Researcher: A tryptophan in a loop marks this site on the thioredoxin domain of human thioredoxin-related transmembrane protein 1.

The target is: RRSNVRVITDENWRELLEGDWMIEFYAPWCPACQNLQPEWESFAEWGEDLEVNIAKVDVTEQPGLSGRFIITALPTIYHCKDGEFRRYQGPRTKKDFINFISDKEW

The starting minibinder is: MTPEEKIAKYAAEHRVVTERFIRTELSEETRAEFLRVHAAAFRLMNERDFAALKRAIEIMNRLVQ

Structure prediction before any mutation:
Amino acid sequence: RRSNVRVITDENWRELLEGDWMIEFYAPWCPACQNLQPEWESFAEWGEDLEVNIAKVDVTEQPGLSGRFIITALPTIYHCKDGEFRRYQGPRTKKDFINFISDKEW
Amino acid sequence: MTPEEKIAKYAAEHRVVTERFIRTELSEETRAEFLRVHAAAFRLMNERDFAALKRAIEIMNRLVQ
């Protein structure tokens, strides 16, 4: 099945400036990121119904984005609405991601 | 140490020095240099180039002294 997770890069990041986004910054070697992956993919299946774009950024391949966001910990998750970025600091489960968007907890 | 243990060690050091950078006032030039090395370190972890990664962390630490 195709992934519903949008891949954001140094070349296409301007797509984030419009609309509603949940964005994971990750690295392939990161154990917590690996554990998050199935939850993130499952959350992304709800993206159309929630009217939110679900994305990921590989910090090992995207030096511009890694530097702009000064990524310290992995994974780091942001919510973005019309170019306004806020770090998501809630629990990292599909249920909590969905509730965050549905309840507009930002 | 296994490669996975080395990654965990250097990732922790990278995090600590980057958090120090956030709290440190630096010239515009020094900030730019730090951020270039900061981003490169993620790639060096992925490539498992631990000699270069160790040097990158050492550079980052010197820049925020």

How do they meet?

Modeller: Every structure and binding outcome here is computed, not measured. Binder helices 1 and 2 cover target Trp29 and the target loop from Ile70 to Leu74, with binder Phe42 reaching both. Each design edits the incumbent, the best binder so far, and its edits carry forward only if it improves the prediction.

Researcher: What about glutamate 47 to lysine, in helix 2, with no lasting target contact?

Modeller: Predicted binding is essentially unchanged. Lys47 makes no lasting contact either, though binder Arg43 gains a salt bridge to target Glu61.

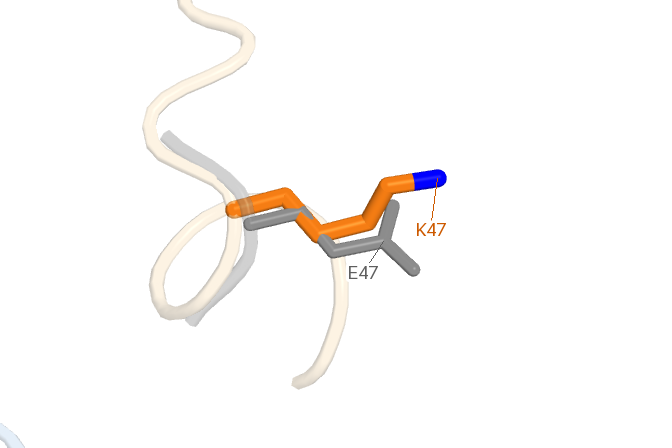
Glutamate 47 to lysine, old side chain gray and new orange, with no target residue (blue in other close-ups) near enough to draw. In every panel, a dashed line is a polar contact in that particular model; the description keeps to bonds found in a majority of the models.

Researcher: Take isoleucine 22 to tyrosine in helix 1, with histidine 38 to leucine and asparagine 46 to threonine in helix 2. Ile22 touches target Ile70, and Asn46 target Trp29 and Thr60. His38 meets target Ser66, Ile70 and Ile71, hydrogen-bonding to the Ile71 backbone.

Modeller: This is predicted to bind far worse, with no reliable placement. Leucine cannot make that hydrogen bond, a plausible cause, though any of the edits could contribute.

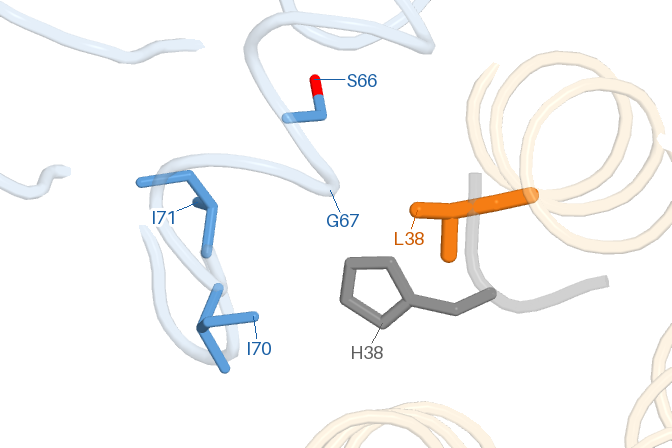
Histidine 38 to leucine, with target Ser66, Gly67, Ile70 and Ile71.

Researcher: And arginine 15 to glutamine, alanine 39 to glycine and leucine 53 to alanine, in helices 1, 2 and 3 respectively? Arg15 rests on target Thr72 and Ala73, Ala39 on target Pro63, and Leu53 has no regular target partner.

Modeller: Together they are predicted to strengthen binding, giving a new incumbent. Gln15 keeps both contacts, Gly39 only grazes target Pro63, and binder His38 leaves target Ile70. Those contacts don't explain the gain.

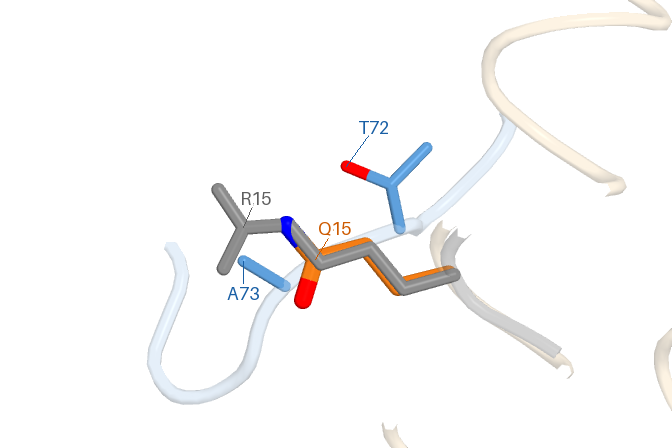
Arginine 15 to glutamine, with target Thr72 and Ala73.

Researcher: Consider arginine 23 to alanine, arginine 43 to lysine and asparagine 46 to aspartate. Arg23, in helix 1, makes no lasting contact. In helix 2, Arg43 brushes target Thr60 and Asn46 touches target Trp29 and Thr60.

Modeller: Expected binding stays level. Lys43 contacts target Thr60 and forms a salt bridge with target Glu61. Asp46 keeps the asparagine's contacts but puts negative charge near that glutamate.

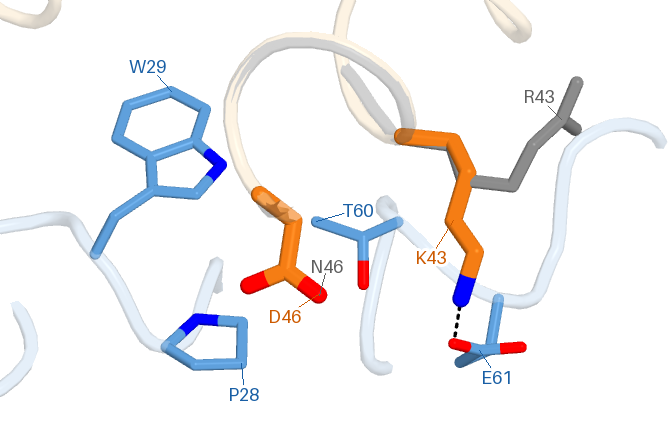
Asparagine 46 to aspartate and arginine 43 to lysine, with target Pro28, Trp29, Thr60 and Glu61.

Researcher: What about arginine 43 to lysine alone, where the arginine brushes target Thr60?

Modeller: It is predicted to weaken binding. Lys43 pairs with target Glu61, but binder Phe42 loses its contact with target Ser66. An exposed salt bridge may be worth less than that packing.

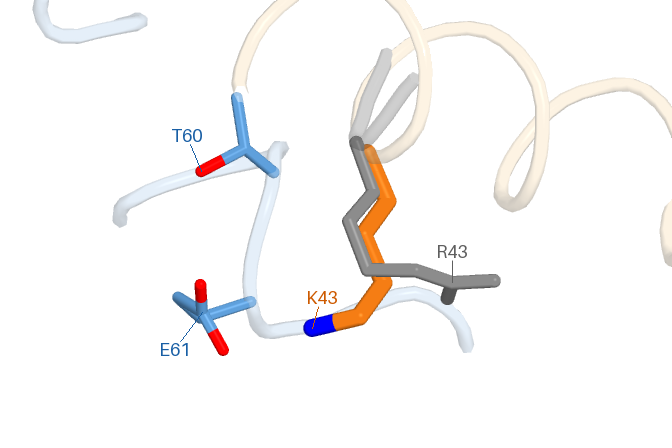
Arginine 43 to lysine, with target Thr60 and Glu61.

Researcher: Take alanine 11 to serine, in helix 1 against target Trp29, with arginine 43 to lysine beside target Thr60, and asparagine 46 to aspartate, where the asparagine touches both.

Modeller: The design is predicted to bind about as well as the incumbent. Ser11 and Asp46 keep their predecessors' contacts, and Lys43 pairs with target Glu61. Despite its like charge near that glutamate, Asp46 may offset the lysine's cost, since both level designs with Lys43 carry it.

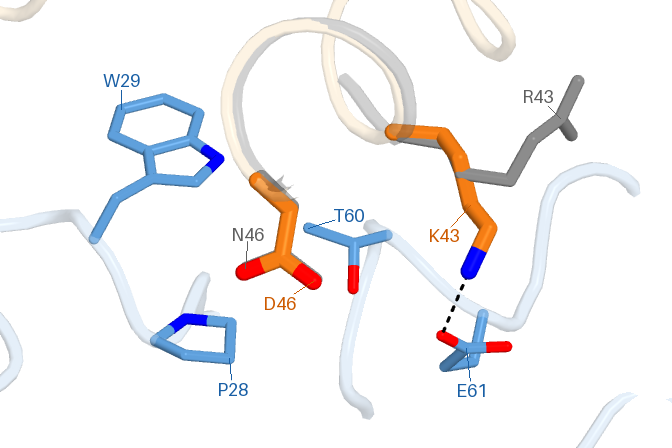
Asparagine 46 to aspartate and arginine 43 to lysine, with target Pro28, Trp29, Thr60 and Glu61.

Researcher: How about histidine 38 to methionine, phenylalanine 42 to valine and arginine 43 to glycine, all in helix 2? His38 touches target Ser66 and hydrogen-bonds to target Ile71. Phe42 nestles among target Trp29, Val59, Thr60, Ser66 and Ile71, while Arg43 skims target Thr60.

Modeller: These are predicted to destabilize the complex severely, leaving its arrangement uncertain. Valine probably cannot fill the ring's space, methionine lacks histidine's hydrogen-bond donor, and glycine may loosen the helix.

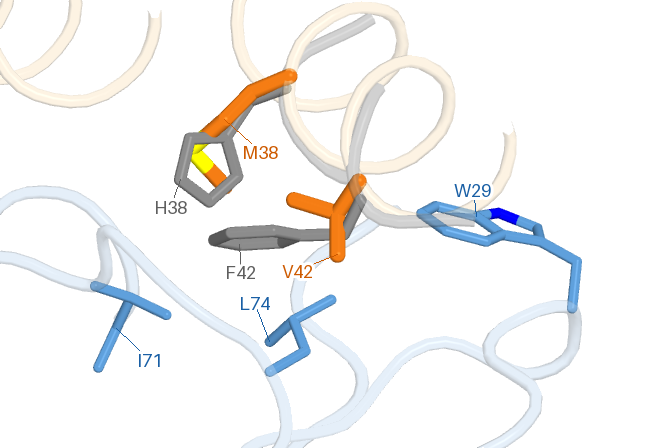
Phenylalanine 42 to valine and histidine 38 to methionine, the old binder overlaid on the new pose, with target Trp29, Ile71 and Leu74.

Researcher: And glutamate 47 to lysine on this incumbent? Glu47 still has no lasting target contact.

Modeller: Now it is expected to hurt greatly. Lys47 has none either, so contacts offer no explanation. An edit tolerated in one background need not be tolerated in another.

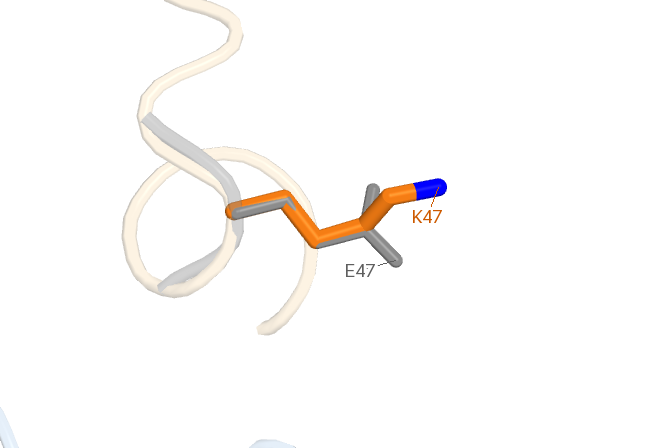
Glutamate 47 to lysine, with no target residue near enough to draw.

Researcher: Consider histidine 14 to phenylalanine and threonine 18 to valine in helix 1, with alanine 40 to leucine in helix 2. His14 grazes target Ile71, Thr18 rests on target Thr72, and Ala40 has no regular target partner.

Modeller: The design is predicted to bind far more weakly, without a dependable pose. Valine is threonine's size, so the missing hydroxyl may matter, but so may the added bulk elsewhere.

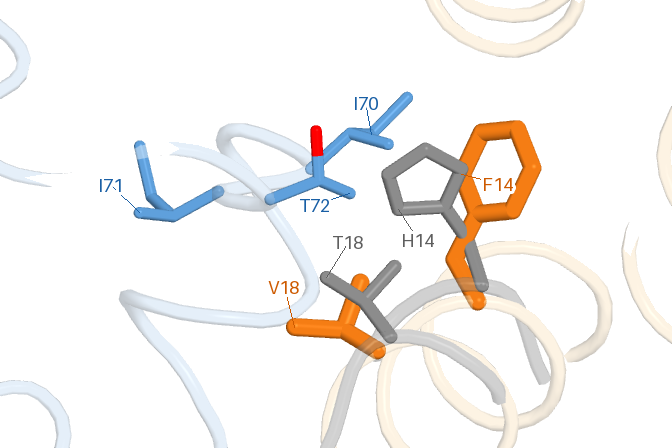
Threonine 18 to valine and histidine 14 to phenylalanine, the old binder overlaid on the new pose, with target Ile70, Ile71 and Thr72.

Researcher: What of asparagine 46 to aspartate, against target Trp29 and Thr60, with alanine 53 to leucine and lysine 54 to glutamate, both off the interface in helix 3?

Modeller: This is predicted to bind more tightly and becomes the incumbent. Asp46 keeps both contacts, the other two stay off the interface, and binder Arg43 now pairs with target Glu61. Restoring Leu53 might steady the fold, but no edit is isolated.

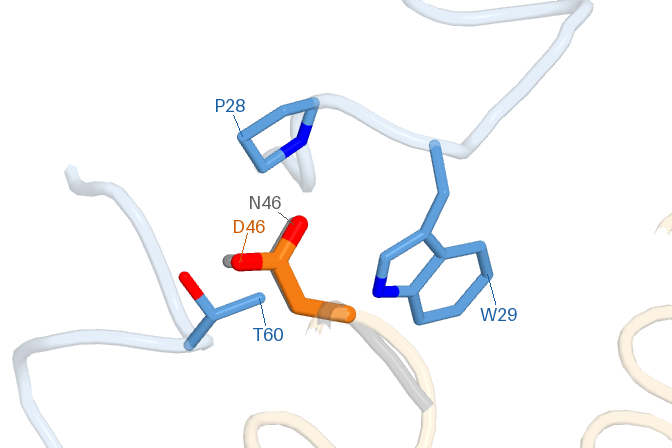
Asparagine 46 to aspartate, with target Pro28, Trp29 and Thr60.

Researcher: Take threonine 18 to tyrosine, glutamate 19 to glycine and isoleucine 22 to methionine, along helix 1. Thr18 and Glu19 touch target Thr72, and Ile22 target Ile70.

Modeller: They are predicted to weaken binding sharply, and the new contacts are uncertain. Tyrosine may crowd the target loop while glycine softens the helix.

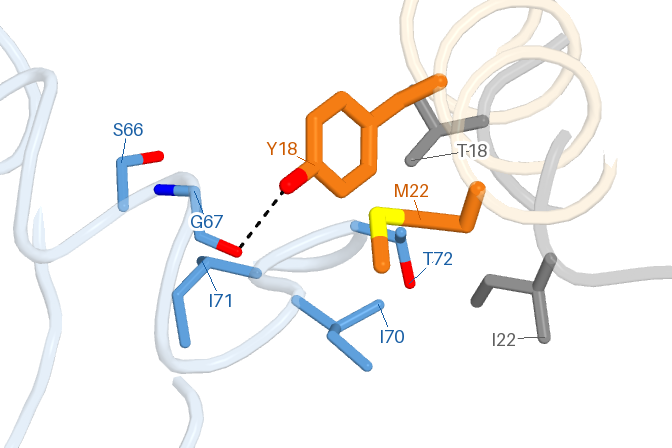
Threonine 18 to tyrosine and isoleucine 22 to methionine, with target Ser66, Gly67, Ile70, Ile71 and Thr72.

Researcher: And leucine 44 to alanine, aspartate 46 to alanine and glutamate 47 to lysine, in helix 2? Only Asp46 consistently touches the target, at Trp29 and Thr60.

Modeller: That design is predicted to bind much worse. It docks differently, with Ala46 against target Leu17. Losing the polar side chain may contribute, but Lys47 was already costly alone on the previous incumbent.

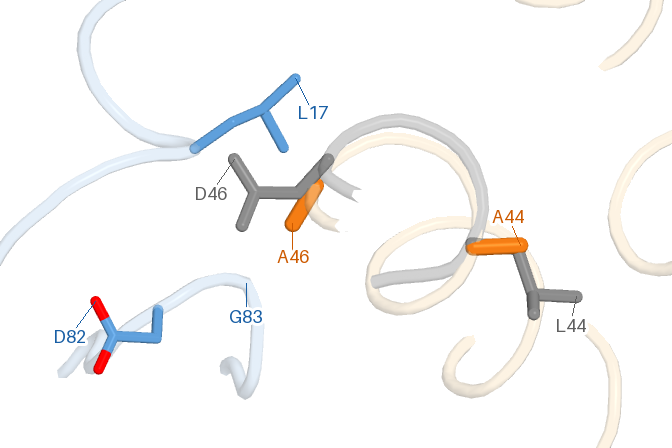
Aspartate 46 to alanine and leucine 44 to alanine, the old binder overlaid on the new pose, with target Leu17, Asp82 and Gly83.

Researcher: How about glutamine 15 to serine, arginine 43 to threonine and methionine 45 to tyrosine? Gln15 meets target Thr72 and Ala73, Arg43 pairs with target Glu61, and Met45, in helix 2, lies against target Trp29.

Modeller: They are expected to hurt badly, and no trustworthy pose emerges. Threonine cannot keep the salt bridge, serine may be too short, and tyrosine may fit poorly against the tryptophan.

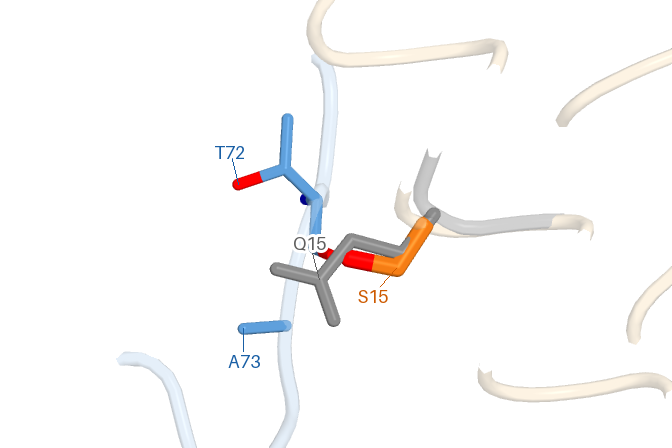
Glutamine 15 to serine, with target Thr72 and Ala73.

Researcher: Consider glutamine 15 to serine, threonine 18 to arginine and phenylalanine 42 to isoleucine. Gln15 and Thr18 share target Thr72. Phe42 fills its pocket, here including target Leu74, and makes a backbone hydrogen bond with target Trp29.

Modeller: Binding is predicted to weaken greatly, with the placement unresolved. Isoleucine may underfill the pocket, or arginine may crowd the loop; their effects cannot be separated from the serine's.

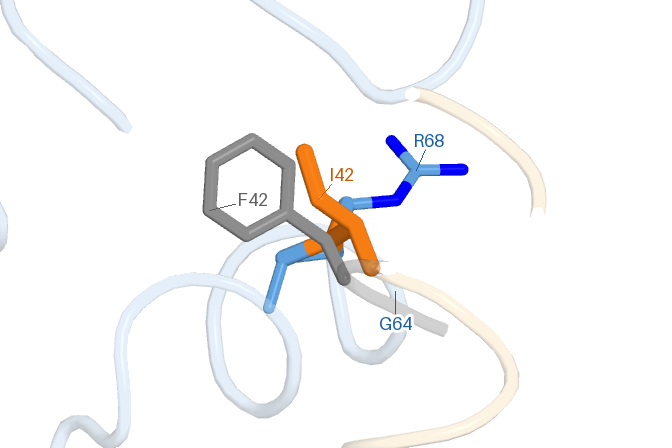
Phenylalanine 42 to isoleucine, the old binder overlaid on the new pose, with target Gly64 and Arg68.

Researcher: What about aspartate 46 to serine, against target Trp29 and Thr60?

Modeller: It is predicted to stabilize the complex, and the design becomes the incumbent. Ser46 still touches target Thr60 and now hydrogen-bonds to target Trp29. That bond probably helps, as may removing negative charge near target Glu61.

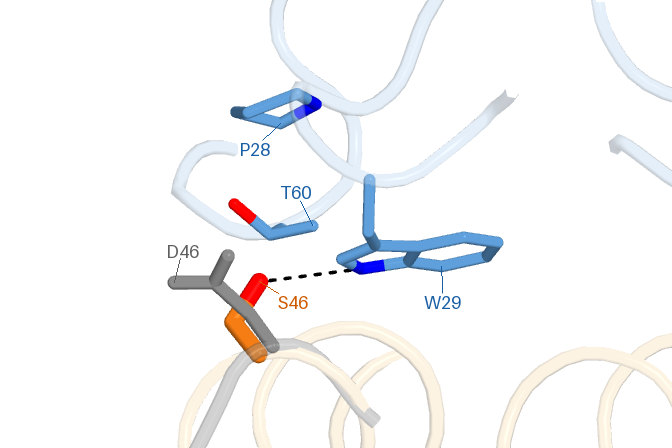
Aspartate 46 to serine, with target Pro28, Trp29 and Thr60.

Researcher: And threonine 18 to methionine, where threonine rests on target Thr72?

Modeller: This is predicted to bind far more weakly, with no reliable contacts to read. The position seems to need a compact side chain, perhaps the hydroxyl too.

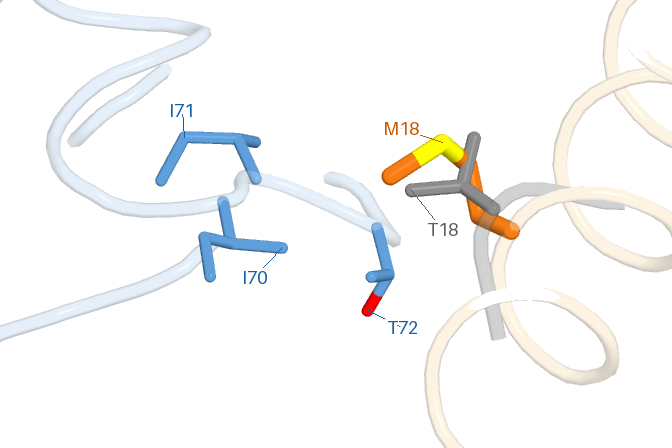
Threonine 18 to methionine, with target Ile70, Ile71 and Thr72.

Researcher: What of glutamine 15 to leucine, over target Thr72 and Ala73?

Modeller: That is expected to hurt severely, leaving the docking uncertain. Arginine and glutamine both fit here, suggesting that a flexible chain with a polar tip suits this loop better than a branched hydrocarbon.

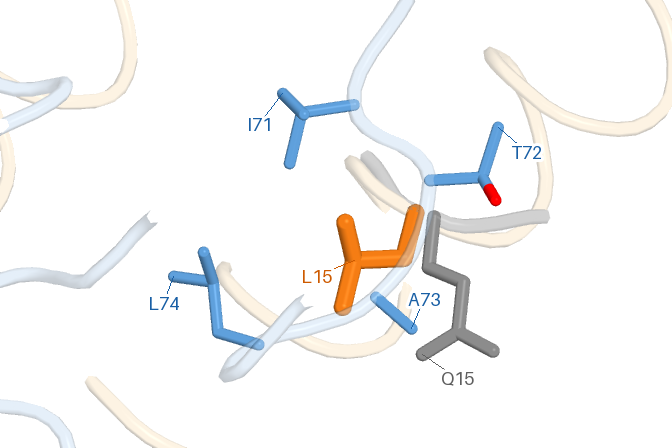
Glutamine 15 to leucine, with target Ile71, Thr72, Ala73 and Leu74.

Researcher: Take arginine 43 to glutamine, serine 46 to alanine and arginine 48 to lysine. Arg43 pairs with target Glu61, Ser46 hydrogen-bonds to target Trp29, and Arg48, in a loop, makes no lasting contact.

Modeller: They are predicted to destabilize the complex greatly, with no dependable arrangement. Neither the salt bridge nor the hydroxyl's bond can survive, which probably contributes.

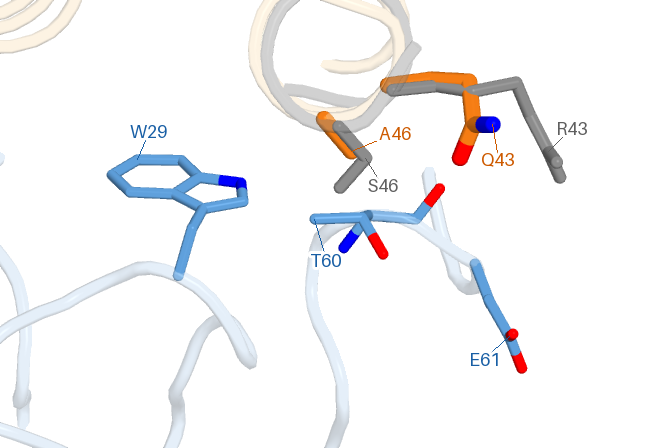
Serine 46 to alanine and arginine 43 to glutamine, with target Trp29, Thr60 and Glu61.

Researcher: And arginine 43 to serine alone, at the salt bridge with target Glu61?

Modeller: The design is predicted to bind far worse and cannot be placed reliably. Serine lacks arginine's charge and reach. Since lysine also fell short earlier, arginine's length or broad guanidinium group may matter beyond charge.

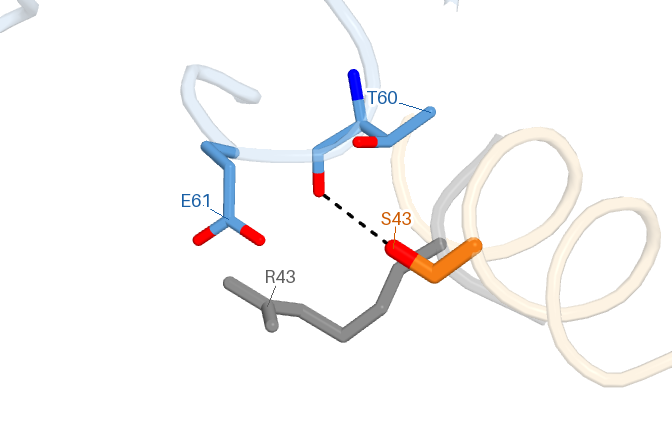
Arginine 43 to serine, with target Thr60 and Glu61.

Researcher: Which design is best overall?

Modeller: The incumbent carrying arginine 15 to glutamine, alanine 39 to glycine, asparagine 46 to serine and lysine 54 to glutamate. It is predicted to bind far better than the start, with a confidently modelled interface.

Its sequence is: MTPEEKIAKYAAEHQVVTERFIRTELSEETRAEFLRVHGAAFRLMSERDFAALERAIEIMNRLVQ

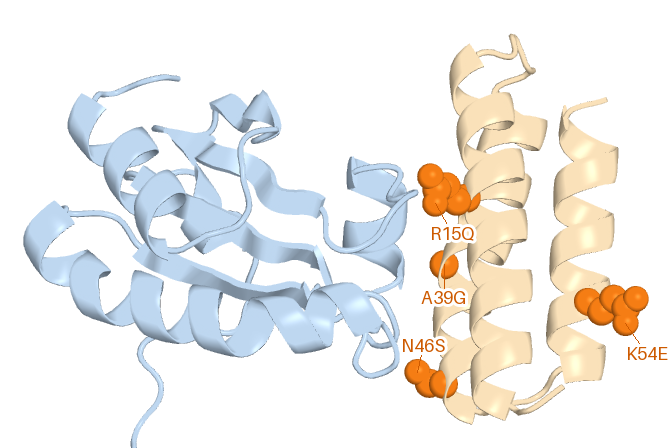
The final complex, target pale blue and binder pale orange, with side chains that differ from the start as orange spheres.

Researcher: What does this target want from a binder?

Modeller: The predictions favor aromatic Phe42 in the pocket between target Trp29 and Ile71, and His38 hydrogen-bonded to the target Ile71 backbone, though neither was edited alone. Nonpolar Ile7, Ala11 and Met45 surround target Trp29, while binder Phe21 and Ile22 cover target Ile70.

Single edits give firmer guidance: small, polar Ser46 for target Trp29, long, positive Arg43 for target Glu61, and polar Gln15 with compact Thr18 against target Thr72. The predictions disfavor bulk at binder position 18, leucine at 15 and shorter side chains at 43. They also argue for caution with lysine at 47, which can be costly without any lasting target contact.